# Editing a nanobody against ribosomal protein uS15

Our starting design was a 121-residue nanobody, modelled with all three CDR loops against the helices and C-terminal tail of uS15, a protein of the small ribosomal subunit. Every structure and outcome here came from computation, with nothing measured at the bench.

The target: MAITQERKNQLINEFKTHESDTGSPEVQIAILTDSINNLNEHLRTHKKDHHSRRGLLKMVGKRRNLLTYLRNKDVTRYRELINKLGLRR

The starting binder, numbered sequentially rather than by an antibody scheme: QVQLVESGGGLVQPGGSLRLSCAASGIDGNISYAGWYRQAPGKQRELVARSIGSVTPDYADSVKGRFTISRDNDKSTVYLQMNSLKPEDTAVYYCNIQLLYVDPDGYEESWGQGTQVTVSS

Backbone model:
């Protein structure tokens, strides 16, 4: 259950920090959050898919690193992002 | 402990509408993820609609344009508006709510017990 190009474009548009932004921490974290959810859903019915489970762990780690980076660089942007994604501290 | 109570299911004619509700109790704060799933007899449970934070909701292709997920954070309630119902929408509908944590990463999940939707003439 991979993210579609349509969903990815939607997330880019909703999280871009300026008109041409396709790779800011906000965009990357939003795409990762959606992808993590998709992979969790896949693993509910494919519990022996260890390759996908390893991929899930990598995505969670990458999101954590990006969140830490954003928090250290701009706490206001960090707070707005976690609120918009409904993430809890 | 988060507890979910679904309601709003029932018997409806093709083309009709129903609004499902999922009231959550025991939540201190905003819901991170809300999803509606359905399971027809003999089939696997499938995702119908999902809402992640304030991101535009995502829908299964079979229900796009007909179903709308929404939520009222003040009431800790998630809704599924189902319009233009078809016999193939007949299933038990389940609400799923998740609380997603960062720093450190964490995850809590609750499911409702389900509400039957039957679309039949």

CDR1 and CDR3 met at Arg88 in the target's tail, holding it through backbone hydrogen bonds. CDR2 lay across the helices, reaching target Glu14, Asp34 and Lys84. In CDR3, Asp103, Asp105 and Glu109 formed salt bridges with target Arg71, Arg64 and Arg44, respectively.

Each variant was built on, and compared with, the best design so far, which we'll call the parent sequence.

## 1. R50L/D105E

Introduced into the starting design, R50L/D105E produced a large loss in predicted binding. Binder Arg50 had paired with target Asp34 and hydrogen-bonded to Asn37 and Asn38, which leucine cannot do. Glutamate at binder position 105 kept the charge facing target Arg64 but lengthened its reach. The variant had no reliable pose, and neither edit could be blamed alone.

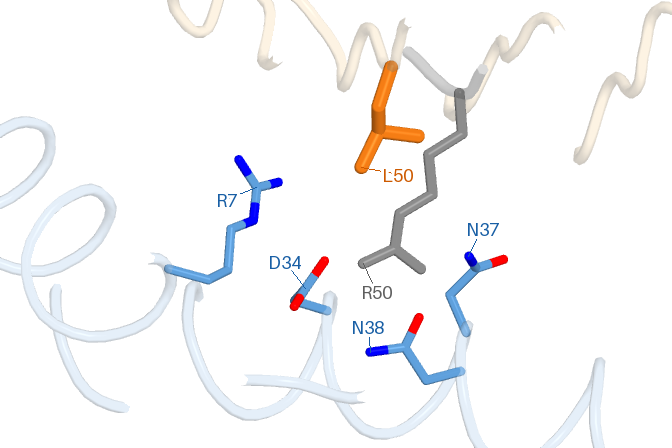
R50L beside target Arg7, Asp34, Asn37 and Asn38, with the old side chain gray, the new one orange and target residues blue. Dashes in these pictures mark polar contacts in a single prediction; a bond that most other predictions lack is treated as absent in the text.

## 2. G53Y/E109W

So here was the deal with G53Y/E109W: it was predicted to bind far worse. Gly53 in CDR2 had grazed target residues 84 to 86, where a ring may not fit, and tryptophan at binder position 109 gave up the charge that paired with target Arg44. Either could have mattered, but the binder could not be placed with confidence.

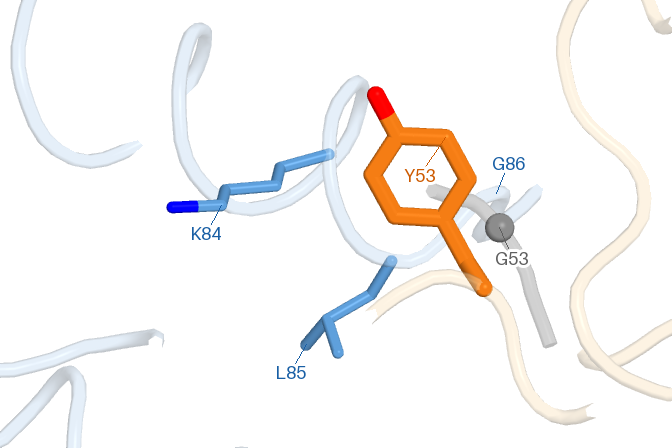
G53Y beside target Lys84, Leu85 and Gly86.

## 3. I52E/T56N

With I52E/T56N, what we saw was much looser modelled binding. In CDR2, Ile52 had rested against target Asn37, while Thr56 hydrogen-bonded to target Arg7, Gln10 and Glu14. An acid near target Asp34 may have been unwelcome, though with two edits and no trustworthy pose, that remained a guess.

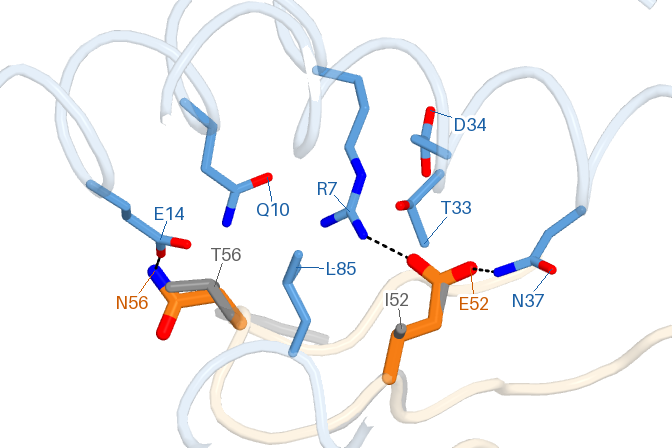
I52E/T56N among target Arg7, Gln10, Glu14, Asp34 and Asn37.

## 4. I52L/S54K

According to the prediction, I52L/S54K made the binder better at holding the target. Leu52 settled against target Thr33 and Leu85 instead of Asn37, perhaps because its different branching suited that partly nonpolar patch. Binder Lys54 kept the backbone bond to target Lys84 and added packing there, while binder Tyr33 picked up target Thr33. Both edits were carried forward.

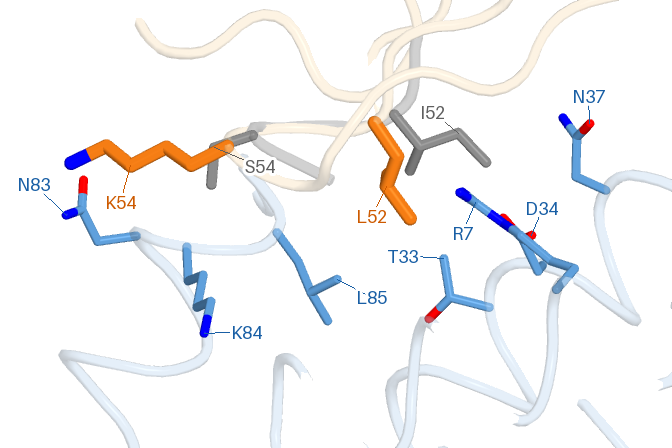
I52L/S54K near target Thr33, Asn37, Lys84 and Leu85.

## 5. Y101R

Y101R rendered the binder less potent than the parent sequence, as computed. Tyr101 in CDR3 had lain against target Arg88. Arginine lay there too, but brought two positive charges together, a plausible reason for the loss. Neighbouring Val102 also lost touch with target Arg89.

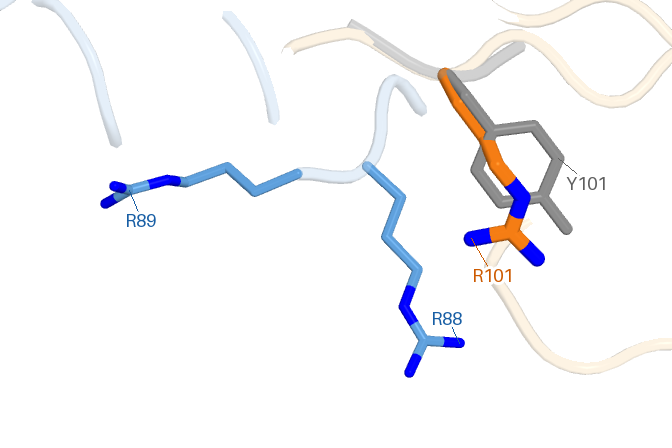
Y101R beside target Arg88 and Arg89.

## 6. Y107R

Introduced into the parent sequence, Y107R produced a gain in predicted binding. Both side chains at this CDR3 position leaned on target Asn40. The arginine also approached the like charge of target Arg44, and binder Arg50 lost its bond to target Asn37, so the contacts did not explain the gain. The edit was kept.

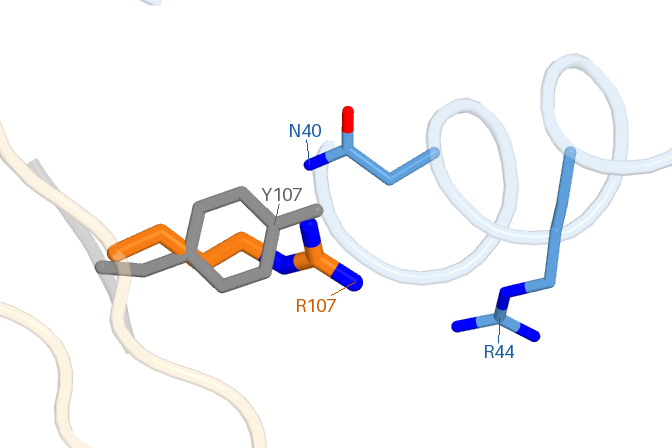
Y107R beside target Asn40 and Arg44.

## 7. L52P

The story with L52P was that predicted binding stayed about the same. Proline gave up the CDR2 leucine's packing against target Thr33 and Leu85 and only brushed Arg7 and Asn37. That packing apparently was dispensable here, but Leu52 stayed in the parent sequence.

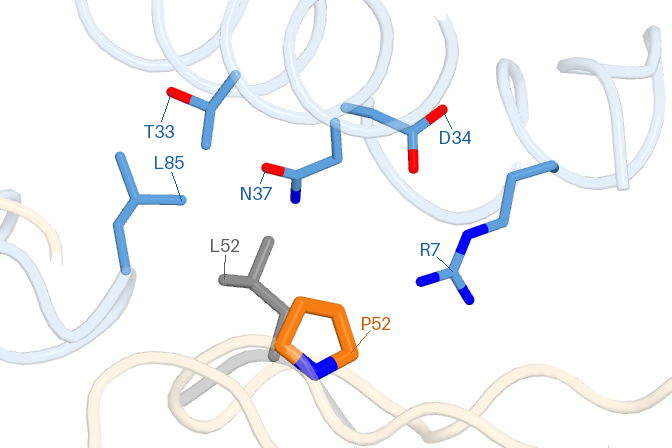
L52P near target Arg7, Thr33, Asn37 and Leu85.

## 8. T56V

When T56V went in, we saw steady modelled binding. Valine has threonine's shape without the hydroxyl, and it traded this CDR2 position's hydrogen bonds to target Gln10 and Glu14 for packing against them. The exchange seemed roughly even, and the edit was not kept.

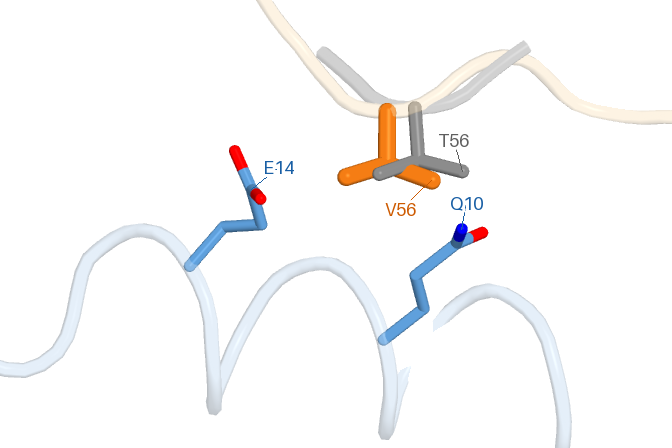
T56V beside target Gln10 and Glu14.

## 9. T56Y

By the prediction, T56Y made the binder no better or worse at holding the target. Tyrosine preserved the backbone bonds, lost the side-chain bond to target Glu14 and rested on Gln10. Binder Lys64 also gained a salt bridge to target Glu6. The position seemed to tolerate bulk, though threonine remained.

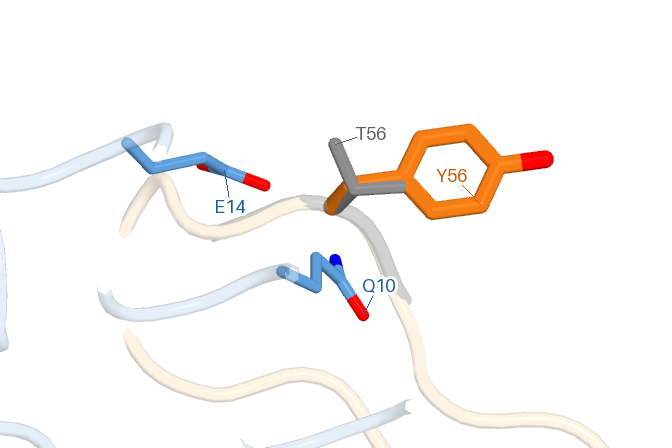
T56Y beside target Gln10 and Glu14.

## 10. S32V

S32V left the binder with far lower expected potency than the parent sequence. Ser32 in CDR1 had hydrogen-bonded to the backbone of target Gly86, whereas valine merely pressed against Gly86 and Leu87. This single edit suggested that the tail needs a small polar partner here, since valine both removes the hydroxyl and adds bulk.

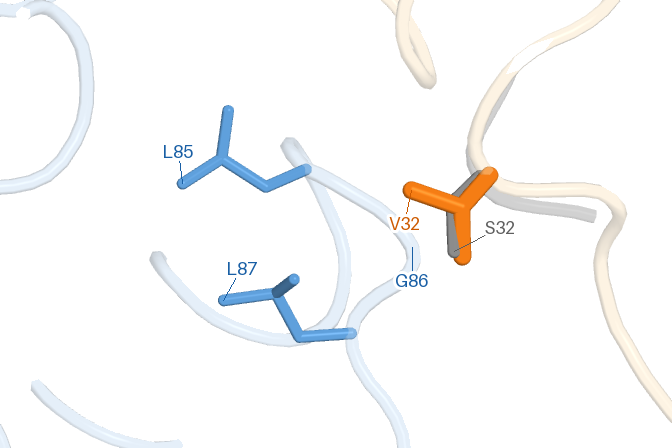
S32V beside target Leu85, Gly86 and Leu87.

## 11. D28R/D105Y

Placed in the parent sequence, D28R/D105Y produced a loss in computed binding. Arg28 in CDR1 kept the backbone bond to target Arg88. In CDR3, however, Tyr105 gave up the salt bridge to target Arg64 and the packing against Val60, and binder Asp103 lost its bridge to target Arg71. Those losses were the likelier cause, although the edits were not separated.

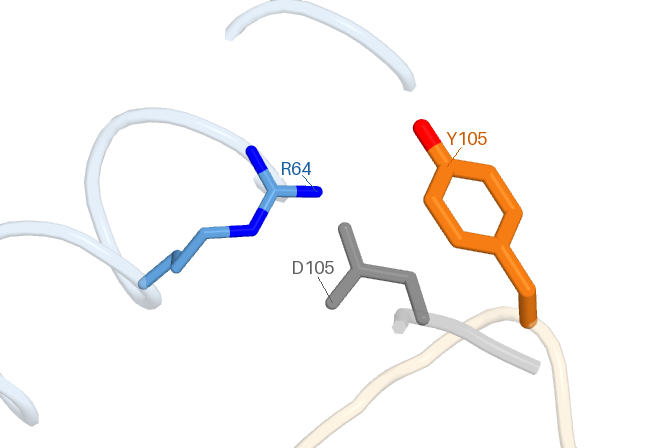
D105Y beside target Arg64, with the old binder laid onto the new pose.

## 12. Y101H

Here was the deal with Y101H: it was predicted to bind about the same. Histidine still lay against target Arg88, though binder Gly29 lost its bond to that residue. A mostly neutral ring apparently served where positive arginine had not. The parent sequence kept tyrosine.

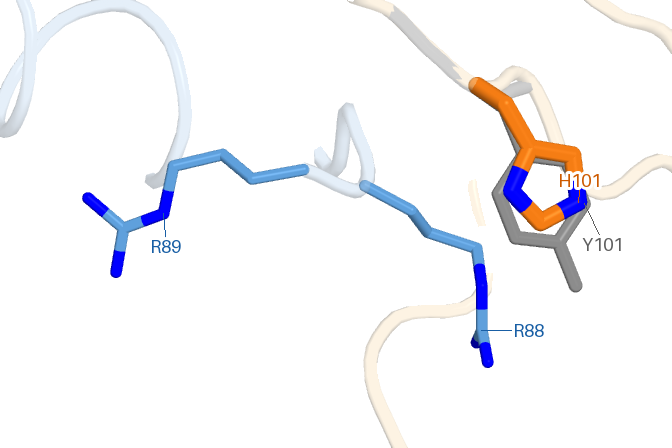
Y101H beside target Arg88 and Arg89.

## 13. Y33G/D58T

With Y33G/D58T, we saw predicted binding hold steady. Removing the CDR1 ring erased its contacts with target Thr33, Asp34 and Asn37, while Thr58 in CDR2 touched target Arg7 as aspartate had. Either binder Tyr33 contributed less than its contacts implied, or the edits offset each other. Neither was kept.

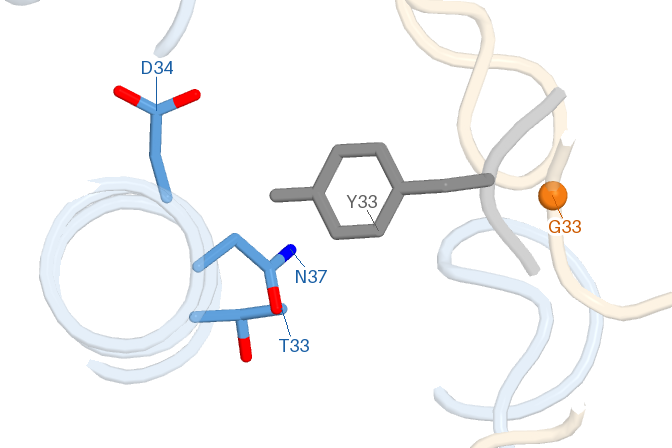
Y33G beside target Thr33, Asp34 and Asn37.

## 14. I31D/V102K

According to the prediction, I31D/V102K made the binder far worse at holding the target. Ile31 in CDR1 had only skimmed target Gly86, but Val102 in CDR3 had nestled against target Leu67 and Leu87. Putting a charge among those leucines would probably be costly, although no dependable pose emerged and I31D may have contributed.

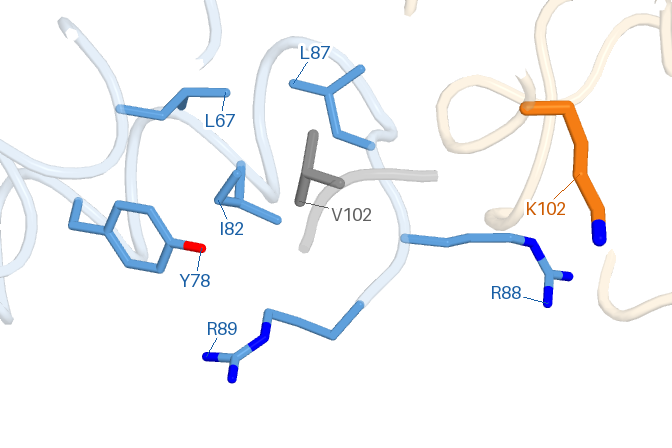
V102K laid onto the earlier design's pose, near target Leu67, Tyr78, Ile82 and Leu87.

## 15. K54S

K54S rendered the binder about as potent as the parent sequence, as modelled. Restoring serine in CDR2 removed the packing against target Lys84 but preserved the backbone bond. That pointed to I52L as the likely source of the gain in variant 4. The binder nevertheless kept Lys54.

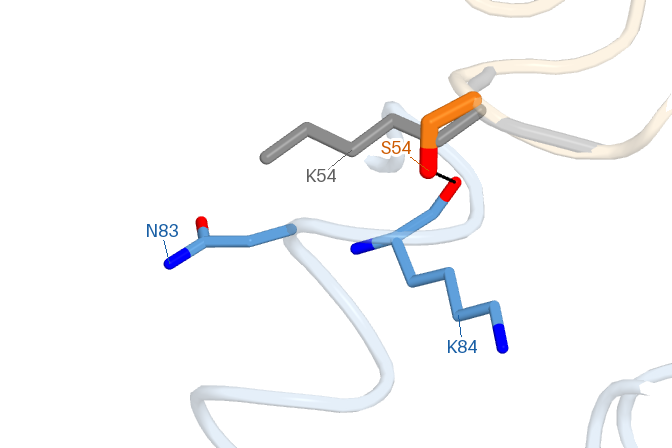
K54S beside target Asn83 and Lys84.

## 16. L100W

Introduced into the parent sequence, L100W produced a gain in predicted binding. Leu100 in CDR3 had touched target Leu87 and paired its backbone with that of Arg88. Tryptophan did both and also reached target Thr33 and Asn37, while binder Arg50 regained its bond to the latter. The broad ring probably helped by spanning tail and helix, and it was carried forward.

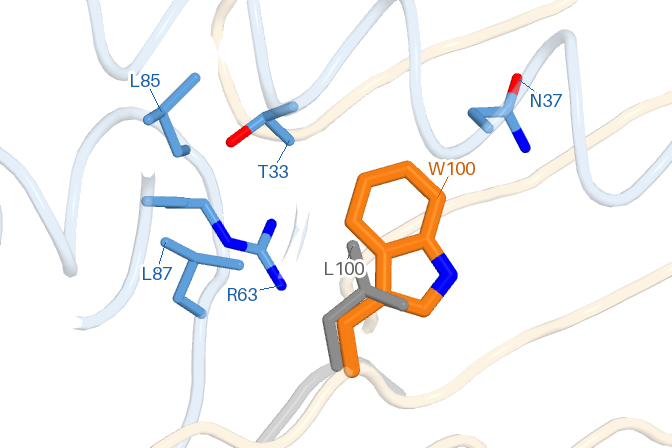
L100W among target Thr33, Asn37, Arg63, Leu85 and Leu87.

## 17. D28E/R50V

As for D28E/R50V, it was predicted to bind about the same. Binder Glu28 kept the backbone bond to target Arg88. Val50 in CDR2 lost the polar links to target Asp34, Asn37 and Asn38 and touched Met1 instead, but it also removed a positive charge near target Arg7, which may have compensated. So losing binder Arg50 need not, by itself, explain variant 1. Neither edit was adopted.

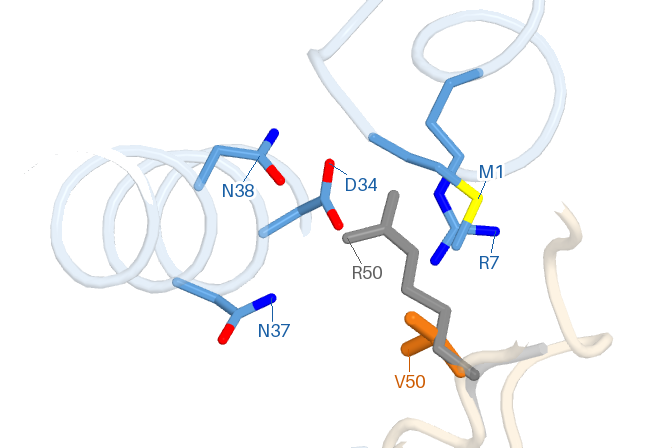
R50V near target Met1, Arg7, Asp34, Asn37 and Asn38.

## The resulting design and what the target favors

The best design overall was variant 16, carrying I52L/S54K/L100W/Y107R. It had a confidently modelled interface and was predicted to bind far better than the start.

Its sequence: QVQLVESGGGLVQPGGSLRLSCAASGIDGNISYAGWYRQAPGKQRELVARSLGKVTPDYADSVKGRFTISRDNDKSTVYLQMNSLKPEDTAVYYCNIQLWYVDPDGREESWGQGTQVTVSS

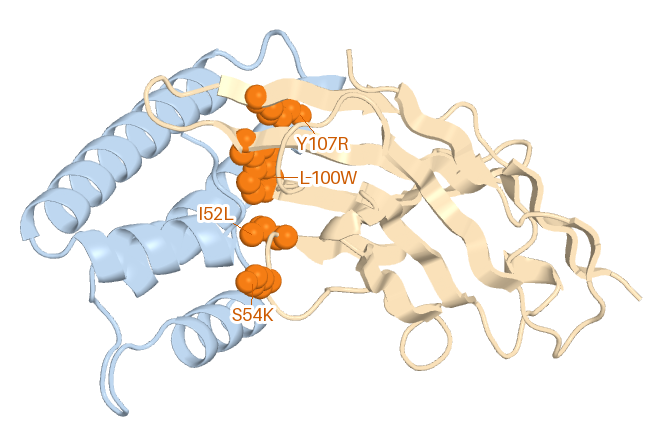
The final complex, with the target pale blue, the binder pale orange and the side chains changed from the start as orange spheres.

So what should we take home? The predictions favored a close grip on the target's tail: small, polar serine at binder position 32, broad tryptophan at 100, a neutral ring at 101 and, less certainly, nonpolar valine at 102. They also appeared to favor binder acids at 103, 105 and 109 opposite the target's arginines, although none was tested alone. Arginine beat tyrosine at binder position 107 for reasons the contacts did not reveal.

CDR2 allowed more choice, with leucine or proline at 52, lysine or serine at 54, and threonine, valine or tyrosine at 56. The clearest things to avoid in the binder were valine at 32 and a positive charge at 101. On the weaker evidence of paired edits, the predictions also argued against charge at 52 or 102, bulk at 53, and replacing Asp105 or Glu109.